The target is an Lrp/AsnC family transcriptional regulator from the Asgard group.

Target sequence: MADKKYRAYILLRLSNVGKEWDVVDRIKELFERSLVSYGVPVYGAWDIMVEVSYTQLDQLDSIVTQIREDNILGDAIEETTTMVGARATFPWD

Starting antibody Fv, numbered sequentially along each chain: VH: EVQLVESGGGLVQPGGSLRLSCATSGYLFNNIQMHWMRQAPGKGLEWVAGIRLGIDYTSYADSVKGRFTISVDKSKNTLYLQMNSLRAEDTAVYYCARDNFYRGPGGLYQVVVWGQGTLVTVSS VL: DIQMTQSPSSLSASVGDRVTITCRASQDISKLLNWYQQKPGKAPKLLIYYASRLQSGVPSRFSGSGSGTDYTLTISSLQPEDFATYYCQQRDDTPYTFGAGTKVEIK

Modelled complex:
């Protein structure tokens, strides 16, 4: 039986306009899909939304840290915030 | 410049255990992945296990899950593969690999460095 | 698990020929595909990553293309040193599966 899987959503604000798909593509290159399952540019107060799957909360903190410390992403990202899923399972899974 | 040297291979009986080591000369940044791959004699390449440093997220091929454990000791700059409950089909040359992206002239490059391999033979 | 179907399993070609090797993934892998060359007795060498990006030091006769599930490695003018086995590997998700390989023989 696999460990319970949790989801979180990382919102990114970029330093420069027009780089959204470059950032999404870089995140896709950095992380396996089982760990980072989705990323997309969005409209609104934030520029990008990223979906993360994790089994331990410190994995989530480490993913955010690796995104901010990446040689390419670190300069492109102004700010991040993380919304943690309230439950381990989701109705439409 | 980065060098990977595998060691710890040898002959082992079915059901036995063996620990492979992969010594690396390069700094182990928190954003790199390291892998073990294997190649049975006369066969193709198979990815066996991986670890993402910093997160310490580990993953395994189904054929080895529950029997093999990947780990890293950053203080020794060494990747390990603990192999338990070995089977004849685990006979292969085992390669370690370091997988990272580097910035260079003309942009970003993926660099995957492989060791030269260590032979594991599982036979009665 | 993502299965990689590589074809052909082997081929023979003359120096100067154009050679094409294909890989099909069991699902969309978003161009997260590497091509490796392996010569007998040696560790594999990365040729192409992200489907089409040529690794430093790799001759320009090698090229990669594709998207979605279908990917192609092309050698535009086969040279004697290109005798090797070629593997694709998807990099979308663990386990990072390889294709079965294509042995290229010079005749």
């Amino acid at each position: 039986m696999a460990d319970k899987k949790y989801r979180a959503y990382i919102l990114l604000r970029l330093s420069n306009v027009g780089k959204e798909w470059d950032v999404v593509d870089r995140i896709k290159e950095l992380f396996e899909r089982s760990l980072v399952s989705y990323g997309v540019p969005v409209y609104g107060a934030w520029d990008i939304m990223v979906e993360v799957s994790y089994t331990q909360l410190d994995q989530l903190d480490s993913i955010v840290t690796q995104i901010r410390e990446d040689n390419i992403l670190g300069d492109a990202i102004e700010e991040t915030t993380t919304m943690v899923g309230a439950r381990a399972t989701f109705p439409w899974d | 410049e980065v060098q990977l040297v595998e060691s710890g291979g040898g002959l082992v009986q079915p059901g036995g255990s063996l620990r492979l080591s992969c010594a690396t000369s390069g700094y182990l940044f928190n954003n790199i992945q390291m892998h073990w791959m294997r190649q049975a004699p006369g066969k193709g390449l198979e990815w066996v296990a991986g670890i993402r440093l910093g997160i310490d997220y580990t993953s395994y091929a189904d054929s080895v899950k529950g029997r093999f454990t990947i780990s890293v000791d950053k203080s020794k700059n060494t990747l390990y593969l603990q192999m338990n409950s070995l089977r004849a089909e685990d006979t292969a040359v085992y390669y370690c690999a370091r997988d990272n992206f580097y910035r260079g002239p003309g942009g970003l490059y993926q660099v995957v460095v492989w060791g030269q391999g260590t032979l594991v033979t599982v036979s009665s | 698990d993502i299965q990689m179907t590589q074809s052909p399993s082997s081929l023979s070609a003359s120096v100067g020929d154009r050679v094409t090797i294909t890989c099909r993934a069991s699902q969309d892998i978003s161009k997260l595909l590497n091509w490796y060359q392996q010569k007998p007795g040696k560790a594999p060498k990365l040729l192409i990553y992200y489907a089409s990006r040529l690794q430093s030091g790799v001759p320009s006769r090698f090229s990669g293309s594709g998207s979605g599930t279908d990917y192609t490695l092309t050698i535009s003018s086969l040279q004697p040193e290109d005798f090797a086995t070629y593997y694709c590997q998807q990099r979308d998700d663990t386990p990072y599966t390889f294709g079965a390989g294509t042995k290229v023989e010079i005749k």

All structures and binding outcomes described here are computed predictions, not experimental measurements.

The first variant is heavy-chain Ile55→Thr + light-chain Asp93→Glu, in CDR-H2 and CDR-L3. The starting design has no reliable pose, so neither original residue has assignable contacts. The mutations leave a weaker predicted binder. The variant also lacks a reliable pose, which leaves the loss unexplained, and the starting sequence remains the working design.

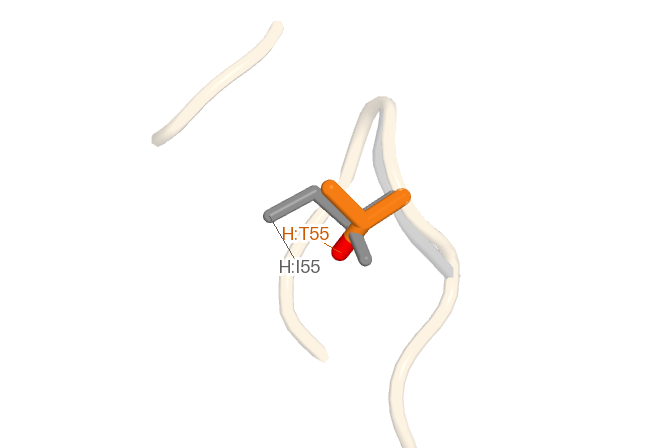
Heavy-chain Ile55→Thr, with the old binder laid onto the new pose and no target residue near enough to draw (in close-ups, old side chains are gray, new ones orange and target residues blue). Throughout, dashed lines are the polar contacts of just the one model drawn; the text counts only contacts that most of the models share.

Heavy-chain Asn30→His + Leu53→Thr alters CDR-H1 and CDR-H2, again at residues without known contacts. Where these mutations are made, predicted affinity slips. No dependable pose emerges to suggest why, and both are dropped.

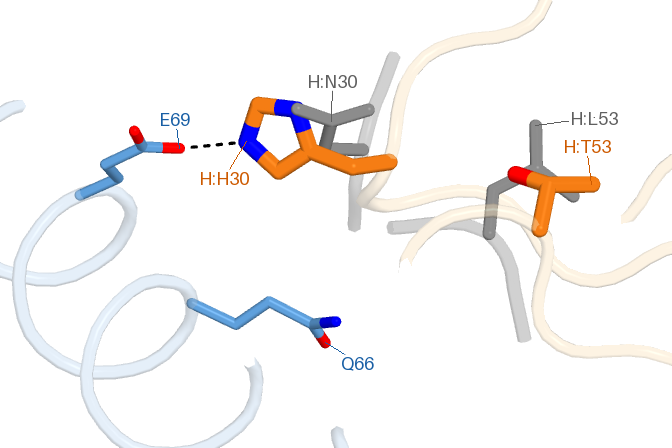
Heavy-chain Asn30→His + Leu53→Thr, with target Gln66 and Glu69.

Heavy-chain Gly107→Pro + light-chain Asp93→Met + Tyr96→Leu changes CDR-H3 and CDR-L3 at residues whose contacts are likewise undefined. The combination strengthens the predicted interaction and becomes the working design. A pose now emerges in which Met93 packs against target Arg33, while Pro107 and Leu96 make no persistent contact. The new packing or a stiffer CDR-H3 may help, but the contributions cannot be separated.

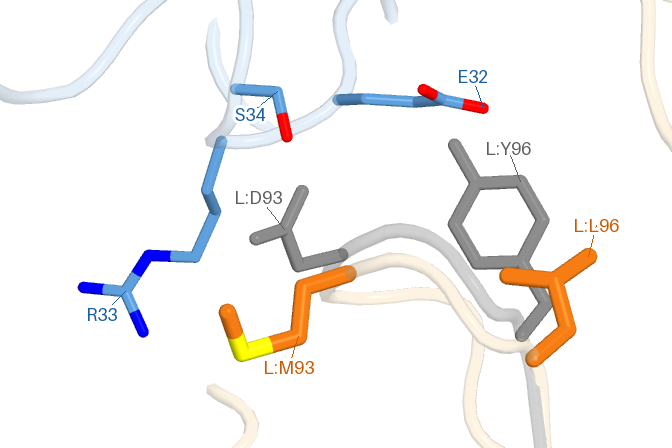
Light-chain Asp93→Met + Tyr96→Leu, with target Glu32, Arg33 and Ser34.

Heavy-chain Arg52→His + light-chain Asp92→Arg replaces two interface residues. Arg52, in CDR-H2, packs against target Phe31 and hydrogen-bonds to Gln66 and the Leu30 backbone. Asp92, in CDR-L3, packs against target Arg33 and forms a salt bridge with it. Following these mutations, the modelled complex is much less stable, and they are discarded. The pose becomes uncertain, plausibly because a positive charge now faces Arg33, although His52 may also contribute.

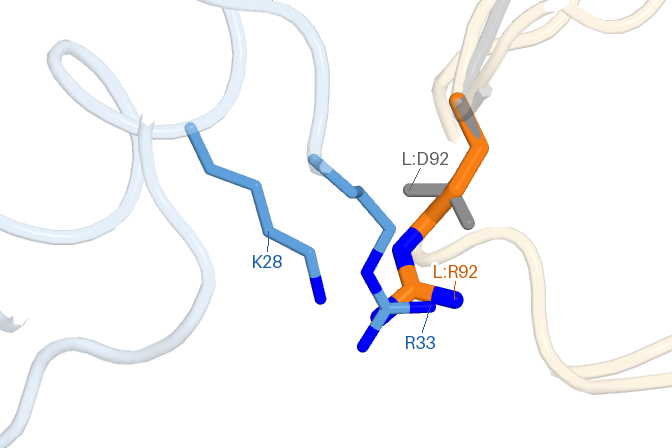
Light-chain Asp92→Arg laid onto the earlier pose, with target Lys28 and Arg33.

In heavy-chain Arg103→Tyr + light-chain Ser30→Arg, the original CDR-H3 arginine lies near the like charge of target Arg26, and the CDR-L1 serine packs against and hydrogen-bonds to target Lys28. The prediction points to a loss in affinity, so the working design stands. No reliable pose remains. Any relief of repulsion at Arg26 may be outweighed by placing an arginine beside Lys28.

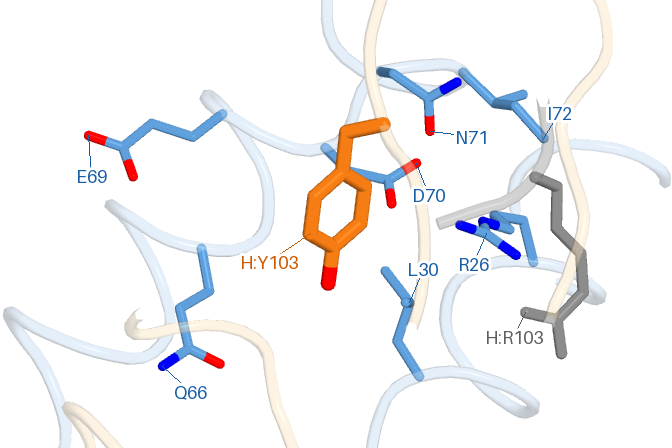
Heavy-chain Arg103→Tyr laid onto the earlier pose, with nearby target residues including Arg26, Asn71 and Ile72.

The next variant is heavy-chain Tyr102→His + light-chain Tyr50→Phe + Asp92→Ala. Tyr102 (CDR-H3) grazes target Arg26 and Asn71, Tyr50 (CDR-L2) grazes target Asp25, and Asp92 pairs with target Arg33. The mutations leave a much weaker predicted binder and are not kept. The pose is unresolved. Since both tyrosines make only marginal contact, removal of the salt bridge is the likeliest cause.

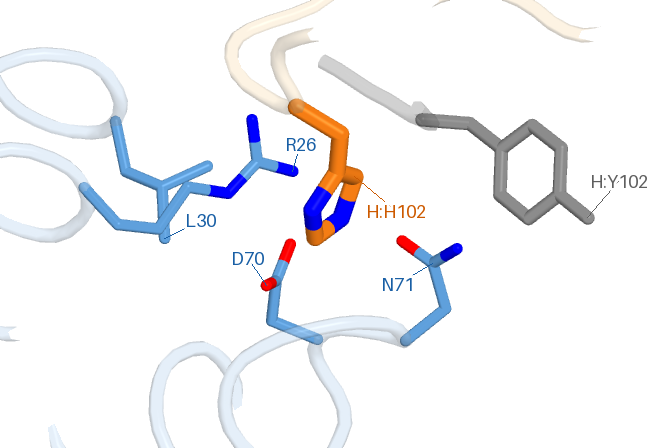
Heavy-chain Tyr102→His laid onto the earlier pose, with target Arg26, Leu30, Asp70 and Asn71.

Light-chain Tyr50→Arg + Asp92→Ile again replaces the tyrosine near target Asp25 and the partner of target Arg33. With this pair, predicted affinity falls sharply, and the working design is unchanged. The model cannot place the variant confidently. Arg50 could in principle pair with Asp25, but any such benefit apparently fails to compensate for the missing carboxylate.

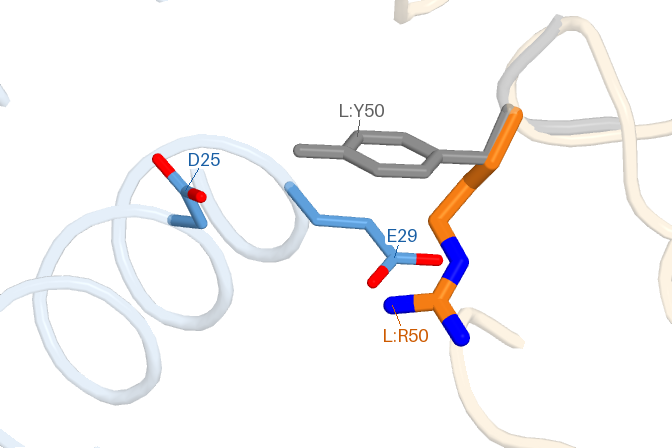
Light-chain Tyr50→Arg laid onto the earlier pose, with target Asp25 and Glu29.

Heavy-chain Gly104→Pro + light-chain Asp92→Phe changes a CDR-H3 glycine that brushes target Asn71, together with the aspartate bridging to target Arg33. The pair greatly weakens the predicted interaction and is set aside. No pose is well supported. An aromatic ring can stack on arginine but does not offset its charge, and proline may additionally distort the loop.

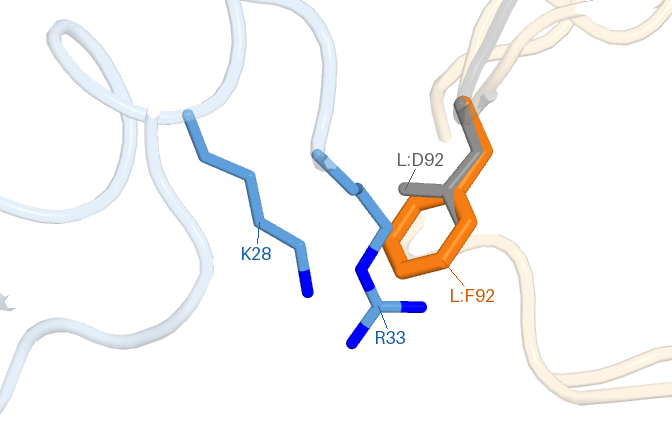
Light-chain Asp92→Phe laid onto the earlier pose, with target Lys28 and Arg33.

In heavy-chain Leu53→Ala + light-chain Asp92→Gln, the original leucine hydrogen-bonds through its backbone to target Gln66, while the aspartate holds target Arg33. After these mutations, the modelled complex is far less stable, and neither is retained. The pose is again uncertain. Alanine can still offer a backbone bond, so the result suggests that polarity without charge is insufficient at light-chain position 92.

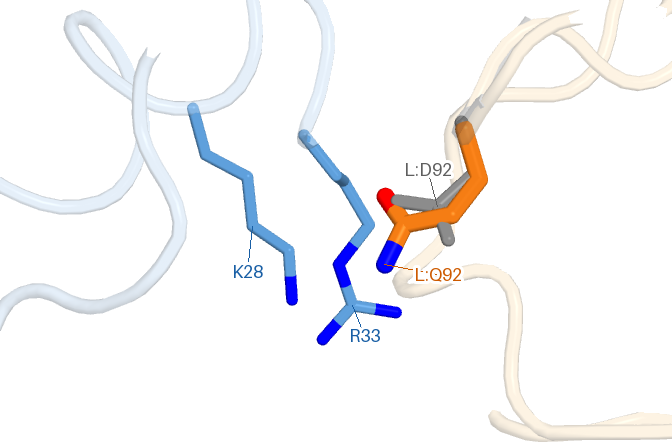
Light-chain Asp92→Gln laid onto the earlier pose, with target Lys28 and Arg33.

Heavy-chain Arg52→Tyr + light-chain Met93→Asn + Thr94→Ala replaces the arginine contacting target Leu30, Phe31 and Gln66, and the CDR-L3 residues packed against target Arg33 and Glu32, respectively. The prediction indicates a gain in affinity, and this becomes the working design.

Tyr52 packs against target Phe31, Glu32 and Leu35 and hydrogen-bonds to the Glu32 backbone. Asn93 keeps the Arg33 packing and adds hydrogen bonds to the side chain and backbone of target Ser34, while Ala94 only brushes Glu32. Heavy-chain Ile55 trades target Ser62 for Phe31 and Leu35, and hydrogen bonding to target Gln66 shifts from heavy-chain Asn31 and Leu53 to the Asn30 backbone. Closer engagement of the target's Phe31–Leu35 loop probably accounts for the gain.

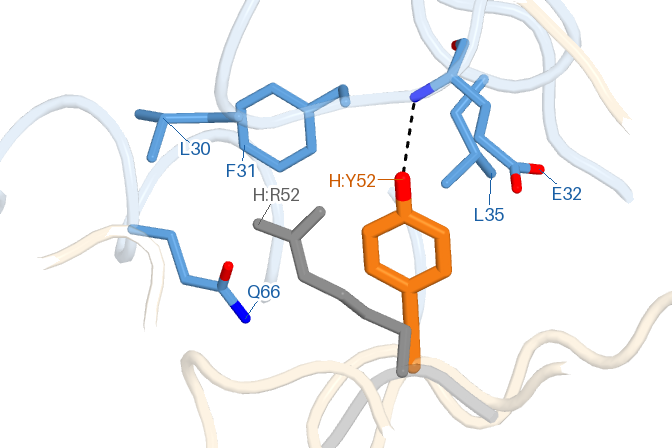
Heavy-chain Arg52→Tyr, with target Leu30, Phe31, Glu32, Leu35 and Gln66.

Heavy-chain Leu53→Ile + Leu108→Gly changes CDR-H2 and CDR-H3 leucines that have no persistent target contact at this stage. The mutations yield a stronger predicted binder and are carried forward. The Ile53 backbone hydrogen-bonds to target Gln66, Gly108 makes no lasting contact, and heavy-chain Ile55 loses its packing on target Leu35 and Ile63. These mixed changes do not clearly explain the gain.

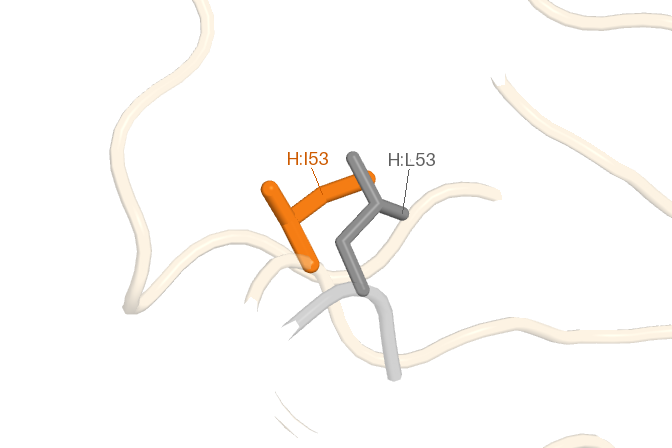
Heavy-chain Leu53→Ile, with no target residue near enough to draw.

Heavy-chain Asn30→Gly + Gln33→Arg alters CDR-H1, where Asn30 packs against target Gln66 and bonds to it through the backbone, and Gln33 grazes target Leu30. Where these mutations are made, predicted affinity climbs steeply, giving a new working design.

Heavy-chain Arg33 forms a salt bridge with target Glu32, Gly30 only brushes Gln66, and heavy-chain Ile55 regains target Ile63. The backbone bonds from heavy-chain Ile53 to Gln66 and Asp56 to target Gln59 disappear, as does the packing of heavy-chain Phe101 on target Glu29. The new charge pair is the most plausible source of the gain, although it is not tested alone.

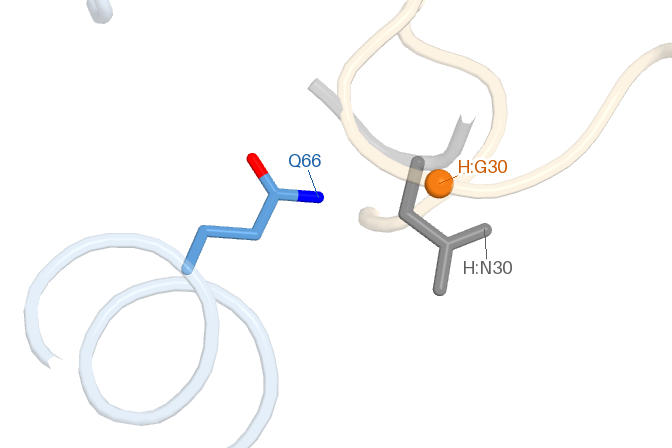
Heavy-chain Asn30→Gly, with target Gln66.

The next variant is heavy-chain Arg103→Trp + light-chain Asn93→Tyr + Ala94→Lys. Arg103, still near target Arg26, now forms a salt bridge with Glu29, bonds through its backbone to Asn71 and packs against Ile72. Asn93 packs against and hydrogen-bonds to target Arg33 and Ser34, and Ala94 grazes target Glu32. The combination greatly weakens the predicted interaction and is discarded. No dependable pose remains, perhaps because bulky rings replace well-matched polar side chains.

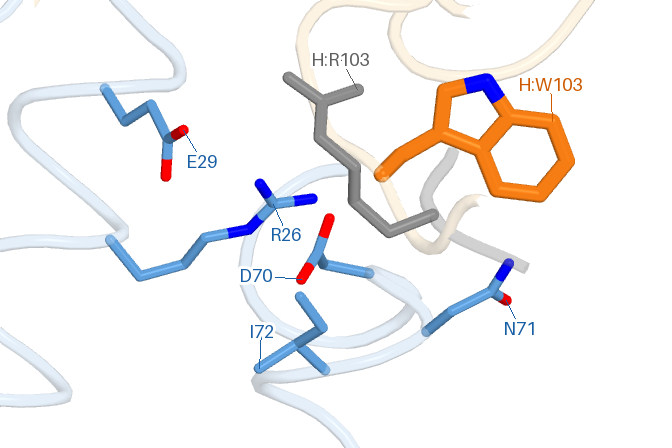
Heavy-chain Arg103→Trp, with target Arg26, Glu29, Asp70, Asn71 and Ile72.

Heavy-chain Ile55→Gly + Tyr57→Asp + Tyr102→His replaces three packing residues. Ile55 contacts target Phe31, Gln59, Ser62, Ile63 and Gln66. Tyr57, also in CDR-H2, packs against target Glu32 and Leu35 and hydrogen-bonds to Glu32, while Tyr102 rests on target Asn71. Following these mutations, the modelled complex is much less stable, so the working design stands. The pose is lost, probably because glycine removes extensive packing and aspartate brings a like charge toward Glu32.

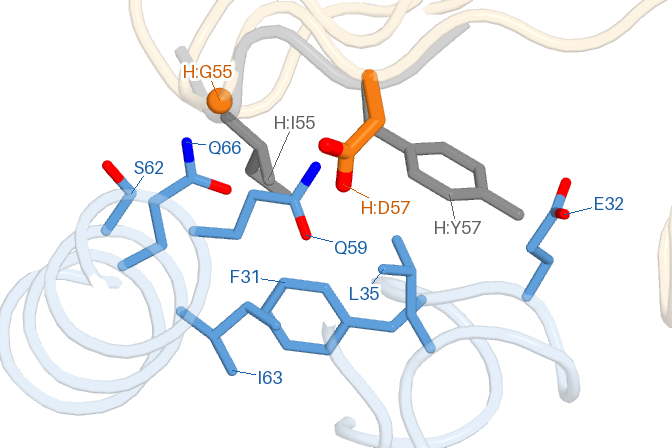
Heavy-chain Ile55→Gly + Tyr57→Asp laid onto the earlier pose, with target residues including Phe31, Glu32, Leu35 and Ile63.

In heavy-chain Phe101→Glu + Tyr102→Asn + light-chain Asp92→Gln, the original CDR-H3 phenylalanine packs against target Leu30 and bonds through its backbone to Arg26. Tyr102 contacts target Asn71, and Asp92 holds target Arg33 by a salt bridge and a backbone-to-backbone hydrogen bond. The prediction points to a large loss in affinity, and the variant is dropped. It has no reliable pose, consistent with losing both aromatic packing and the charge pair.

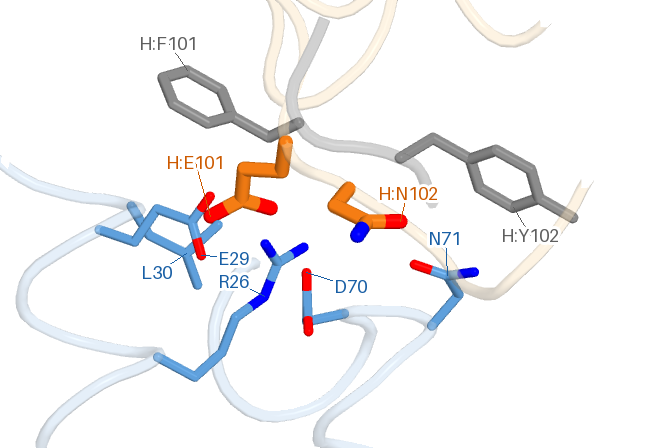
Heavy-chain Phe101→Glu + Tyr102→Asn laid onto the earlier pose, with target residues including Arg26, Leu30 and Asn71.

Heavy-chain Ile55→Thr + light-chain Ala94→Lys changes the isoleucine lodged between target Phe31 and the Gln59–Gln66 helix, and the alanine beside target Glu32. The mutations leave a much weaker predicted binder and are not kept. The pose cannot be assigned. Threonine may be too small and polar for this site, or lysine may crowd the interface despite the nearby acid.

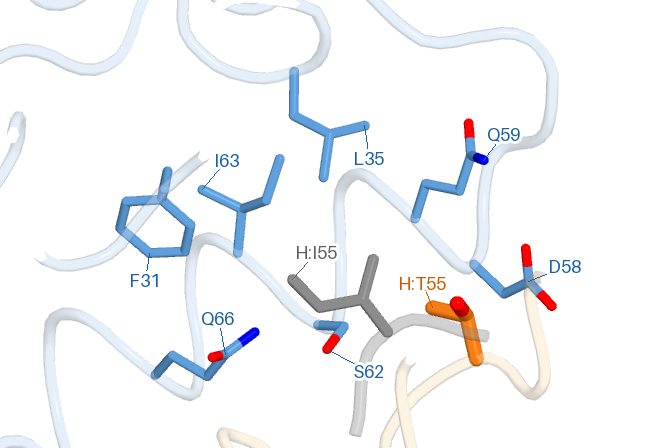
Heavy-chain Ile55→Thr, with target residues including Phe31, Gln59, Ser62, Ile63 and Gln66.

Heavy-chain Tyr102→Phe + light-chain Ser30→Asn + Asn93→Asp makes modest changes to residues that, respectively, pack on target Asn71, hydrogen-bond to target Lys28, and engage target Arg33 and Ser34. With these mutations, predicted affinity drops sharply, and the working design is retained.

Phe102 still packs on Asn71, but Asn30 merely grazes Lys28 and Arg33. Asp93 keeps the Ser34 bonds and Arg33 packing, yet sits near the like charge of target Glu32. Heavy-chain Arg103 loses its backbone bond to Asn71, while heavy-chain Asp56 regains one to target Gln59. Repulsion from Glu32 and the missing Lys28 bond are likely contributors.

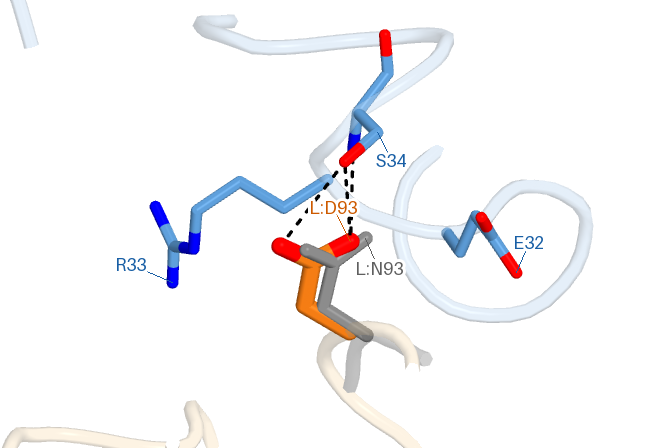
Light-chain Asn93→Asp, with target Glu32, Arg33 and Ser34.

Heavy-chain Phe101→Tyr + light-chain Asp92→Glu conservatively changes the residue contacting target Arg26 and Leu30 and the partner of target Arg33. The pair weakens the predicted interaction and is not adopted. Glu92 preserves the salt bridge and backbone bond and also packs on Arg33. Tyr101 keeps its backbone bond to Arg26 but no longer packs on Leu30, and light-chain Asn93 loses its packing on target Ser34. The added hydroxyl and longer acid may each disturb the fit.

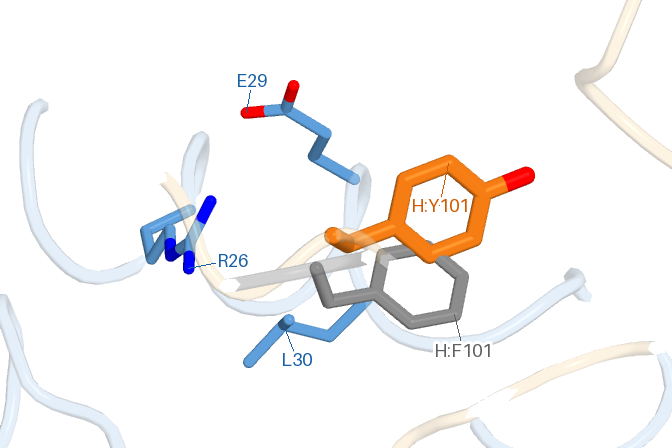
Heavy-chain Phe101→Tyr, with target Arg26, Glu29 and Leu30.

The best design overall carries heavy-chain Asn30→Gly + Gln33→Arg + Arg52→Tyr + Leu53→Ile + Gly107→Pro + Leu108→Gly and light-chain Asp93→Asn + Thr94→Ala + Tyr96→Leu. It has a confidently modelled interface and is predicted to bind far better than the starting design.

Final sequence: VH: EVQLVESGGGLVQPGGSLRLSCATSGYLFGNIRMHWMRQAPGKGLEWVAGIYIGIDYTSYADSVKGRFTISVDKSKNTLYLQMNSLRAEDTAVYYCARDNFYRGPGPGYQVVVWGQGTLVTVSS VL: DIQMTQSPSSLSASVGDRVTITCRASQDISKLLNWYQQKPGKAPKLLIYYASRLQSGVPSRFSGSGSGTDYTLTISSLQPEDFATYYCQQRDNAPLTFGAGTKVEIK

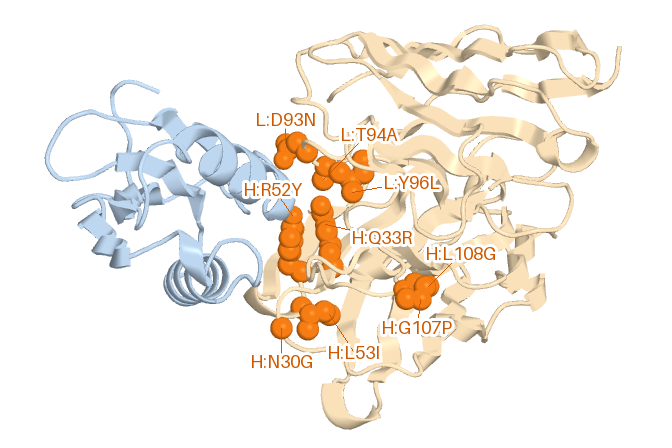
The final complex, with the target in pale blue, the binder in pale orange and side chains differing from the start as orange spheres.

The predictions favor charge complementarity along the target's Lys28–Ser34 stretch. Target Arg33 calls for an acid at light-chain 92, preferably aspartate: every variant lacking an acid there loses its pose, though always alongside other mutations. Target Glu32 pairs with heavy-chain Arg33, and target Glu29 with heavy-chain Arg103 and light-chain Arg53. Small, neutral hydrogen-bonding residues suit light-chain 30 (serine, for target Lys28) and 93 (asparagine, for target Ser34).

The predictions also favor heavy-chain packing, with tyrosines at 52 and 57 over target Glu32 and Leu35, isoleucine at 55 between Phe31 and Ile63, phenylalanine at 101 on Leu30, and an aromatic ring at 102 on Asn71. They argue against smaller or more polar residues at heavy-chain 55 and 101, acids near target Glu32, positive charges facing target Lys28 or Arg33, and lysine at light-chain 94.